# Shaping a minibinder against a spider mite cystatin

An exposed isoleucine on a strand marks the binding site on this target, a cystatin domain-containing protein from the spider mite Tetranychus urticae. Nearby strand residues, a loop and a proline-rich tail complete the surface. Every complex described here is a model, and every outcome is a prediction drawn from such models, not a measurement.

Target sequence: MQFFMLTVCLFGTVFAKSPSTEWTPLPVDDPTVIKLAKQAVADVNSQEKFTYNKLIVITEAKSVVDDGVTYMLKMIIQKTYCPLSKPYHDDCEINQGLPGSTCIVDAHKPVGSEEIKIGRLQCDEIPQPPS

Starting minibinder, 72 residues: NKIEKLKKILKEFSSKYKYILWYFLYILERISEKDEEASESDVNKIARILILLAEVFNDPELKEKIEEILSQ

The predicted pose of the binder on its target:
Amino acid sequence: MQFFMLTVCLFGTVFAKSPSTEWTPLPVDDPTVIKLAKQAVADVNSQEKFTYNKLIVITEAKSVVDDGVTYMLKMIIQKTYCPLSKPYHDDCEINQGLPGSTCIVDAHKPVGSEEIKIGRLQCDEIPQPPS
Amino acid sequence: NKIEKLKKILKEFSSKYKYILWYFLYILERISEKDEEASESDVNKIARILILLAEVFNDPELKEKIEEILSQ
């Protein structure tokens, strides 16, 4: 009797906690979110011609369970003065005379994998201020 | 009014951080035009993002001014 009720409560709780495809917000300081953002910035930099971009801020992070975990990030990056001819370093000075970019990252971490695979990475330049 | 104080701070620092603070200023203008209740929650969220940005820029004056907004 008592044994059966405890089992039902545990299963019922799991069931109620996981409706089909609901996105869950993540803290922007979550280690996995930061790792994904840095991986995305490295991918952006692999396409650059002159100077590195630096991660400025992650503005939104969320995940959903979908045969593993699917992530969505929104972040801001900005170009630095550091030339691509030299290795990147975290103390690169931000070039405030250039616009930043807003980026959307979609990624997936398969069940049982430590690696996150970026599917979509789209960055758009921040428009110039008026006048 | 919290949103107007934040806009004033962003205008003050916009010559130093030319594009990125103007971007947030445009976001705040749109919030001001749409919905007052949702705008306070969104304003607090934007202020927290700007604090993180001020840390990346190593600008304690900007950070401190924005933190003052959140304490009200």

That isoleucine is target Ile56, initially covered by Leu53, Val56 and Phe57 from the binder's third helix. On the binder's second helix, Ile20, Tyr23 and Phe24 meet target Ile76, while Tyr19 and Trp22 reach the tail. All swaps are in the binder, and each trial starts from the running best and is compared with it.

## Trial 1: p.Asn58Lys

The swap p.Asn58Lys brings a predicted gain and is carried forward. Neither side chain holds a steady contact with the target from this loop position, so the contacts here do not explain the benefit of adding a positive charge.

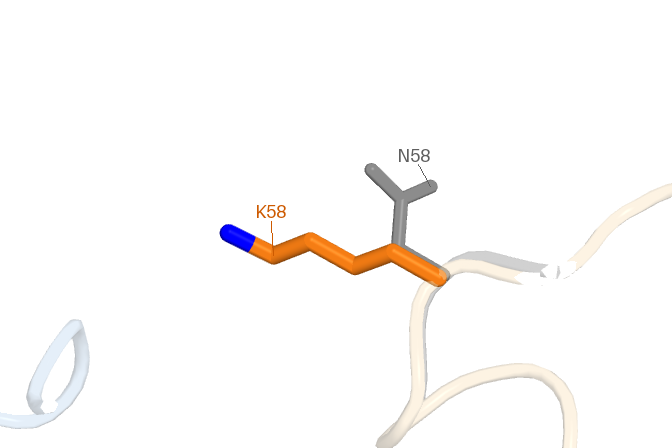
The swap p.Asn58Lys, with the old side chain gray and the new one orange; target residues, blue in close-ups, are too distant to appear here. Each close-up shows one of several predicted models, with close polar atoms joined by dashes; some don't hold up in repeat predictions, and the text doesn't count them.

## Trial 2: p.Ile49Leu

With p.Ile49Leu, the design is expected to be a weaker binder, so Ile49 stays. Both residues rest against target Val57 and Thr59 from helix 3. They match in size and hydrophobicity, which suggests that leucine's branch, one carbon farther from the backbone, fits this strand less well.

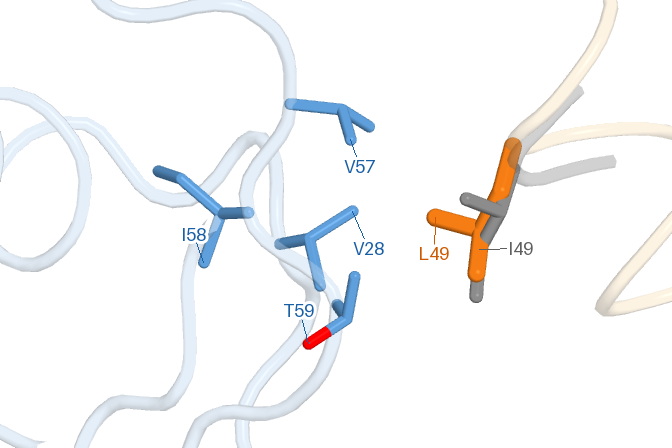
The swap p.Ile49Leu beside target Val28, Val57, Ile58 and Thr59.

## Trial 3: p.Ile20Val/p.Phe57Leu

The pair p.Ile20Val/p.Phe57Leu gives a large predicted loss and is discarded. Binder Ile20 lies against target Ile76, and Phe57 against target Ile56 and Ile94, whereas their smaller replacements only graze the surface. Binder Leu52 and Leu53 also lose their packing, although Phe24 picks up target Thr59. Removing hydrophobic bulk from both helices may loosen the interface, but neither swap can be blamed alone.

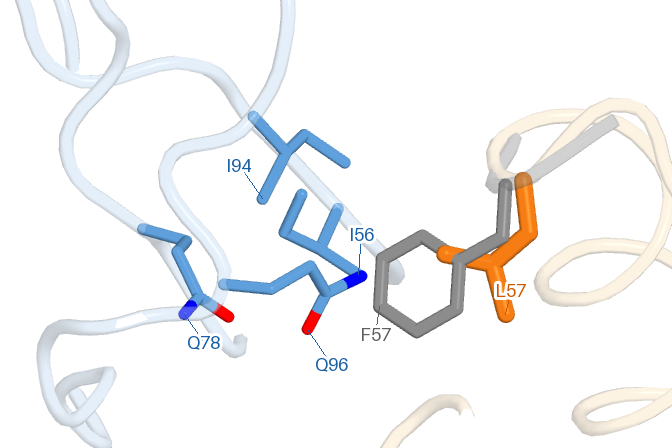
The swap p.Phe57Leu among target Ile56, Gln78, Ile94 and Gln96.

## Trial 4: p.Lys18Tyr

The swap p.Lys18Tyr is computed to be strongly unfavorable and is dropped. Lys18, early in helix 2, leans on target Pro129; with tyrosine, the binder cannot be placed reliably. A rigid ring may fit poorly where a flexible chain can adapt, though there is no dependable structure to confirm this.

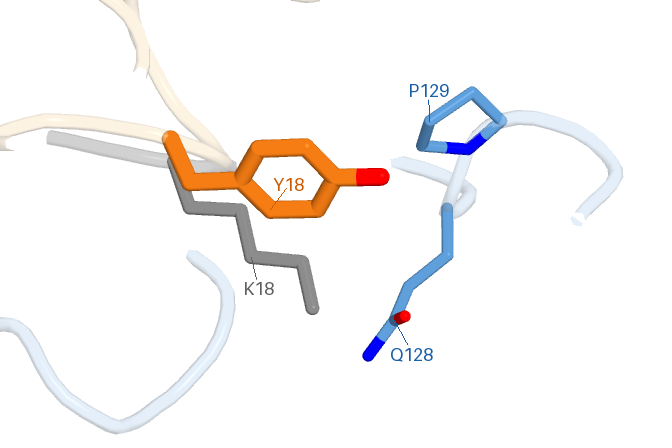
The swap p.Lys18Tyr near target Gln128 and Pro129.

## Trial 5: p.Trp22Arg/p.Ile31Leu

A large predicted loss follows p.Trp22Arg/p.Ile31Leu, and the running best stands. Binder Trp22 lies along target Pro127, Pro129 and Pro130, while Ile31, also on helix 2, has no lasting target contact. The altered binder's position is uncertain, so an effect at the interface cannot be separated from one within its own fold.

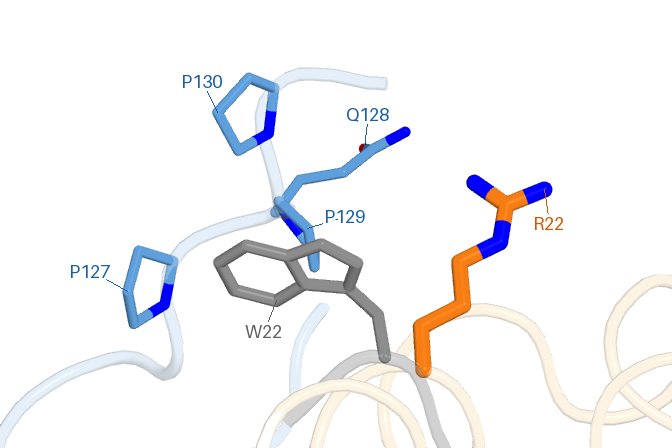
The swap p.Trp22Arg beside the target stretch from Pro127 to Pro130.

## Trial 6: p.Tyr19Ala/p.Phe57Ser

The design carrying p.Tyr19Ala/p.Phe57Ser is expected to be a much weaker binder and is set aside. Binder Tyr19 spans target Leu98, Pro99, Gln128 and Pro129, and Phe57 covers target Ile56 and Ile94. Without these rings, no trustworthy arrangement emerges. Alanine and serine probably leave too little nonpolar surface, although their separate effects are unknown.

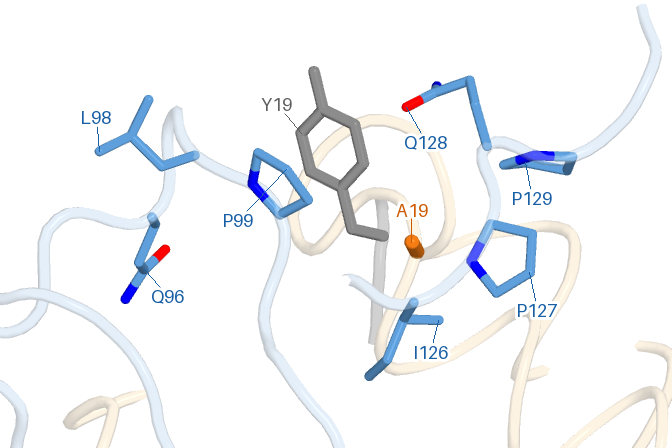
The swap p.Tyr19Ala with target residues including Leu98, Pro99, Gln128 and Pro129.

## Trial 7: p.Val56Tyr

Introducing p.Val56Tyr causes a large predicted loss, so valine remains. Binder Val56 sits against target Ile56, which happens to share its number. The tyrosine variant has no reliable placement, perhaps because a long aromatic side chain crowds the approach of helix 3.

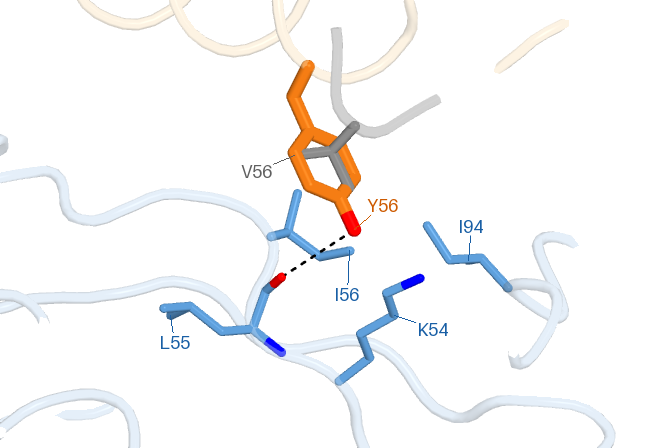
The swap p.Val56Tyr facing target Lys54, Leu55, Ile56 and Ile94.

## Trial 8: p.Leu53Ala

The swap p.Leu53Ala is computed to be favorable and joins Lys58 in the running best. Leucine presses on target Ile56 from helix 3, whereas alanine only brushes Ile56 and Val57. Elsewhere, binder Val56 gains target Lys54, Ile20 shifts from target Ile76 to Gln78, and Leu52 leaves target Val57. The smaller residue plausibly lets the helices settle differently, a reminder that a side chain can touch the target without being the best fit.

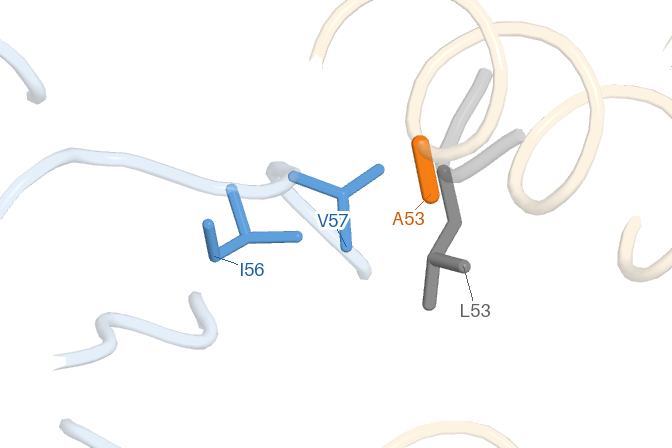
The swap p.Leu53Ala opposite target Ile56 and Val57.

## Trial 9: p.Lys16Asn/p.Ala53Met

Together, p.Lys16Asn/p.Ala53Met produce a large predicted loss and are not kept. Position 16, on helix 1, still skims target Gln96, and methionine touches target Ile56 and Val57 as lightly as alanine does. However, binder Ile20 returns from target Gln78 to Ile76, and Val56 loses target Lys54. This reversal suggests that bulk at 53 undoes the earlier adjustment, though Asn16 may contribute.

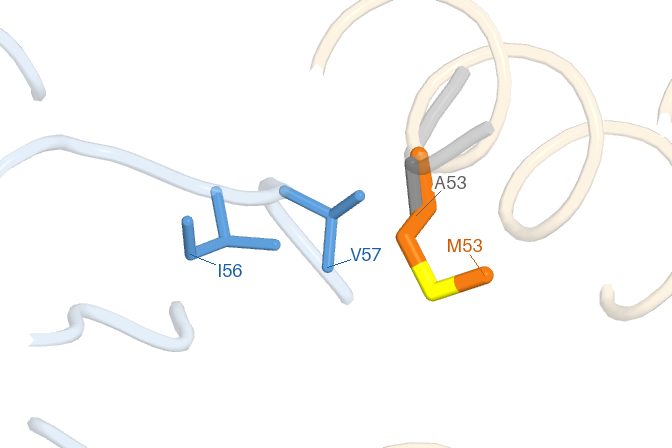
The swap p.Ala53Met opposite target Ile56 and Val57.

## Trial 10: p.Lys18Thr/p.Ala53Glu

The combination p.Lys18Thr/p.Ala53Glu is computed to be highly unfavorable and is rejected. Beforehand, binder Lys18 lightly touches target Pro129, as Ala53 does target Ile56 and Val57; afterward, the complex is too uncertain to read. Burying a charged glutamate against nonpolar residues could be costly, but so could placing threonine, a poor helix former, in helix 2.

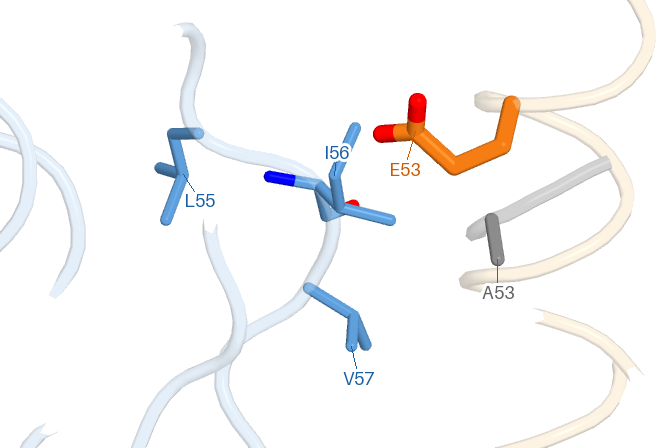
The swap p.Ala53Glu near target Leu55, Ile56 and Val57.

## Trial 11: p.Ile49Met

Predicted binding is essentially unchanged by p.Ile49Met, and isoleucine is retained. Methionine keeps the contacts with target Val57 and Thr59, while binder Leu52 regains Val57 and Trp22 loses target Pro127. Its flexible, unbranched chain may adapt where leucine's cannot, although the leucine trial uses an earlier running best.

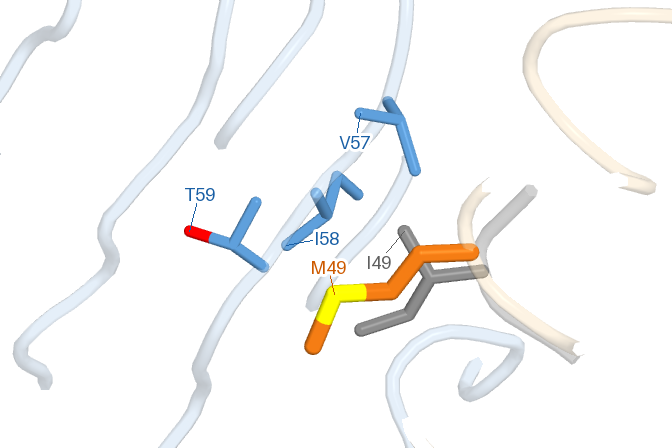
The swap p.Ile49Met alongside target Val57, Ile58 and Thr59.

## Trial 12: p.Tyr19Gln

A predicted loss accompanies p.Tyr19Gln, so tyrosine stays. Glutamine keeps target Pro99 but gives up Leu98, Gln128 and Pro129, and binder Trp22 slips off target Pro127. The broad tyrosine ring appears to bridge the target's loop and tail in a way that a slim polar chain cannot.

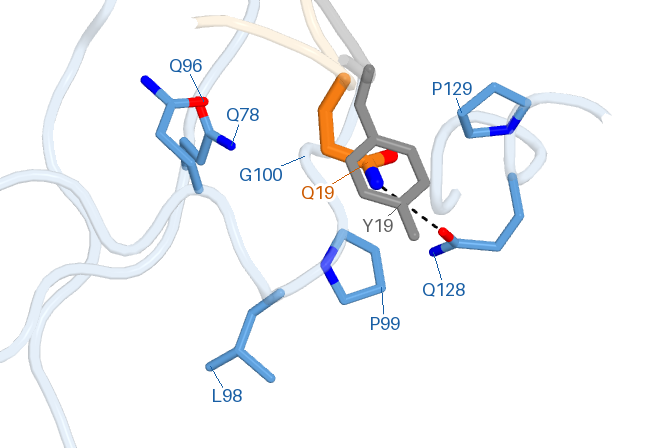
The swap p.Tyr19Gln amid target residues including Leu98, Pro99, Gln128 and Pro129.

## Trial 13: p.Trp22Arg

On its own, p.Trp22Arg is computed to be roughly neutral and is not adopted. Tryptophan covers the target tail from Pro127 to Pro130, while arginine scarcely reaches Pro129; binder Leu52 meanwhile regains target Val57. The tryptophan's broad contact thus seems dispensable. The loss in trial 5 may instead reflect p.Ile31Leu, the pairing, or the earlier background containing Leu53.

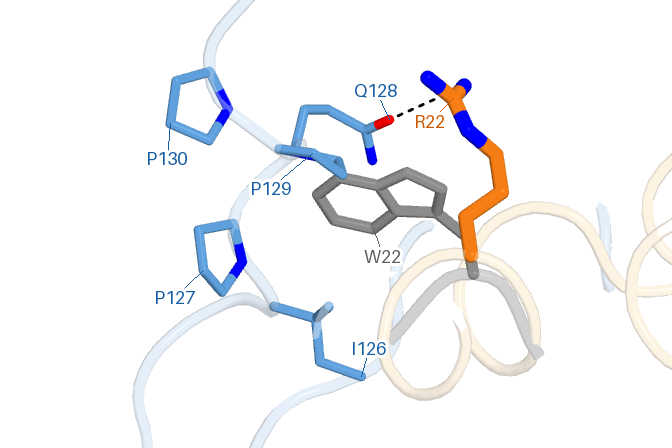
The swap p.Trp22Arg along target Ile126 through Pro130.

## Trial 14: p.Val56Phe

With p.Val56Phe, a much weaker binder is expected, and the running best holds. The ring keeps target Lys54 and Ile56 and adds Ile94, but binder Phe57 loses Ile94. Binder Tyr17 also leaves target Gln96, and Ile20 moves from target Gln78 to Ile56 and Ile76. The ring seems to displace its neighbor, consistent with the crowding proposed for tyrosine here.

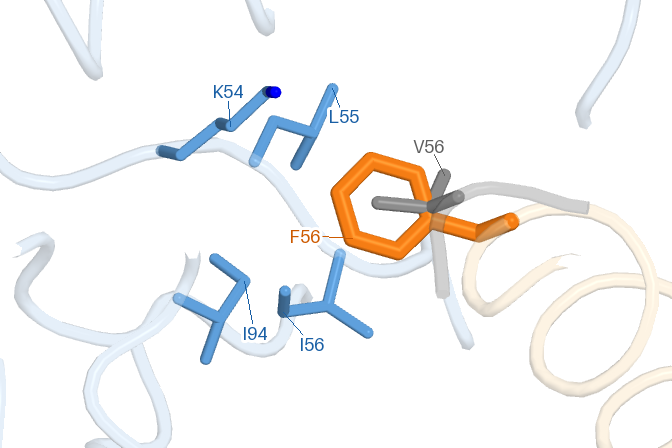
The swap p.Val56Phe facing target Lys54, Leu55, Ile56 and Ile94.

## Trial 15: p.Ile20Gln

The swap p.Ile20Gln yields a large predicted loss and is discarded. Glutamine stays against target Gln78 and adds a hydrogen bond to target Gln96, while binder Tyr19 gains target Gly97 and Trp22 loses target Pro127. An amide must shed water to enter an interface, and the new bond may not repay that cost.

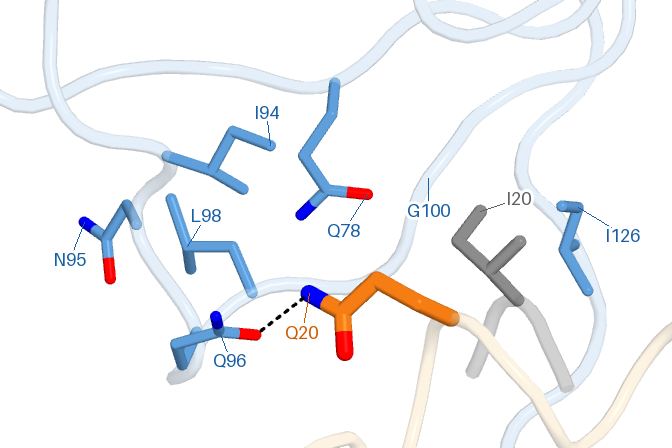
The swap p.Ile20Gln with target residues including Gln78, Ile94, Gln96 and Leu98.

## Trial 16: p.Ile20Val/p.Trp22Gln

The pair p.Ile20Val/p.Trp22Gln delivers a predicted gain, and both swaps enter the running best. Valine preserves the contact with target Gln78, while glutamine retains only Pro129 of the target tail. Position 20 stays nonpolar and position 22 becomes better suited to water, but the contacts do not explain the gain, and neither swap can take sole credit. Val20 also appears in trial 3, so its value may depend on the residues accompanying it.

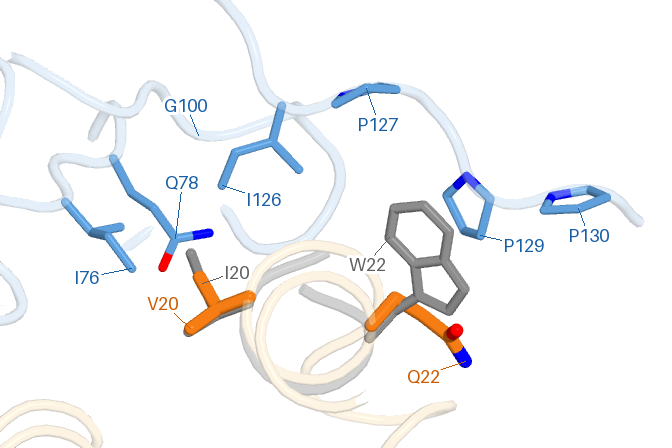
The swaps p.Ile20Val/p.Trp22Gln with target residues including Ile76, Gln78, Pro127 and Pro129.

## Trial 17: p.Tyr23Ile/p.Phe57Trp

After p.Tyr23Ile/p.Phe57Trp, predicted binding is about the same, and neither swap is kept. On helix 2, isoleucine holds target Ile126 but lacks tyrosine's reach to Ile76 and Thr102. On helix 3, tryptophan preserves the packing against target Ile56 and Ile94 and adds a hydrogen bond to target Gln78. The effects may cancel, or both may be small.

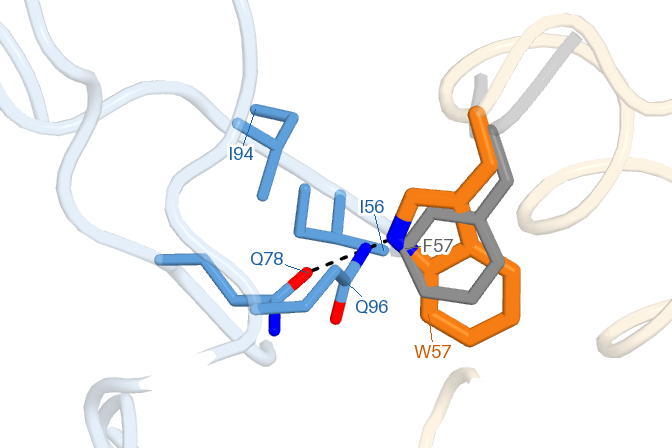
The swap p.Phe57Trp among target Ile56, Gln78, Ile94 and Gln96.

## The resulting design

The overall best comes from trial 16 and carries p.Ile20Val/p.Trp22Gln/p.Leu53Ala/p.Asn58Lys. It is expected to be a much stronger binder than the starting design, and its interface is modeled with confidence. Here binder Lys58 forms a salt bridge with target Asp91, a possible reason for the first predicted gain, although that trial shows no such steady contact.

Final sequence: NKIEKLKKILKEFSSKYKYVLQYFLYILERISEKDEEASESDVNKIARILILAAEVFKDPELKEKIEEILSQ

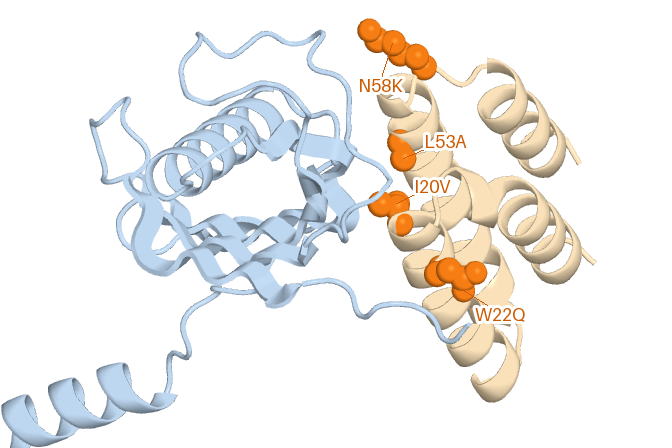
The whole final complex, with the target pale blue, the binder pale orange and side chains that differ from the start as orange spheres.

## What this target wants from a binder

The predictions favor a largely nonpolar face built from helices 2 and 3. On helix 2, they prefer tyrosine at 19, bridging the target's loop and tail, and a compact hydrophobic residue at 20, beside target Gln78. Binder Tyr23 and Phe24 cover target Ile76, though neither is tested alone. Position 22 accepts a polar side chain.

On helix 3, the predictions favor isoleucine or methionine at 49, against target Val57 and Thr59. Around target Ile56, they prefer a small alanine at 53 and valine at 56. An aromatic ring at 57, reaching target Ile94, also seems preferred, though all the evidence comes from paired swaps. Lysine is favored at 58 in the following loop, within reach of target Asp91.

The computed outcomes argue against aromatic rings at 56, tyrosine at 18, glutamine at 19 or 20, leucine at 49 and, less certainly, long or charged residues at 53. Above all, they favor side chains that fit alongside their neighbors, since an added contact or hydrogen bond can still come with a large predicted loss.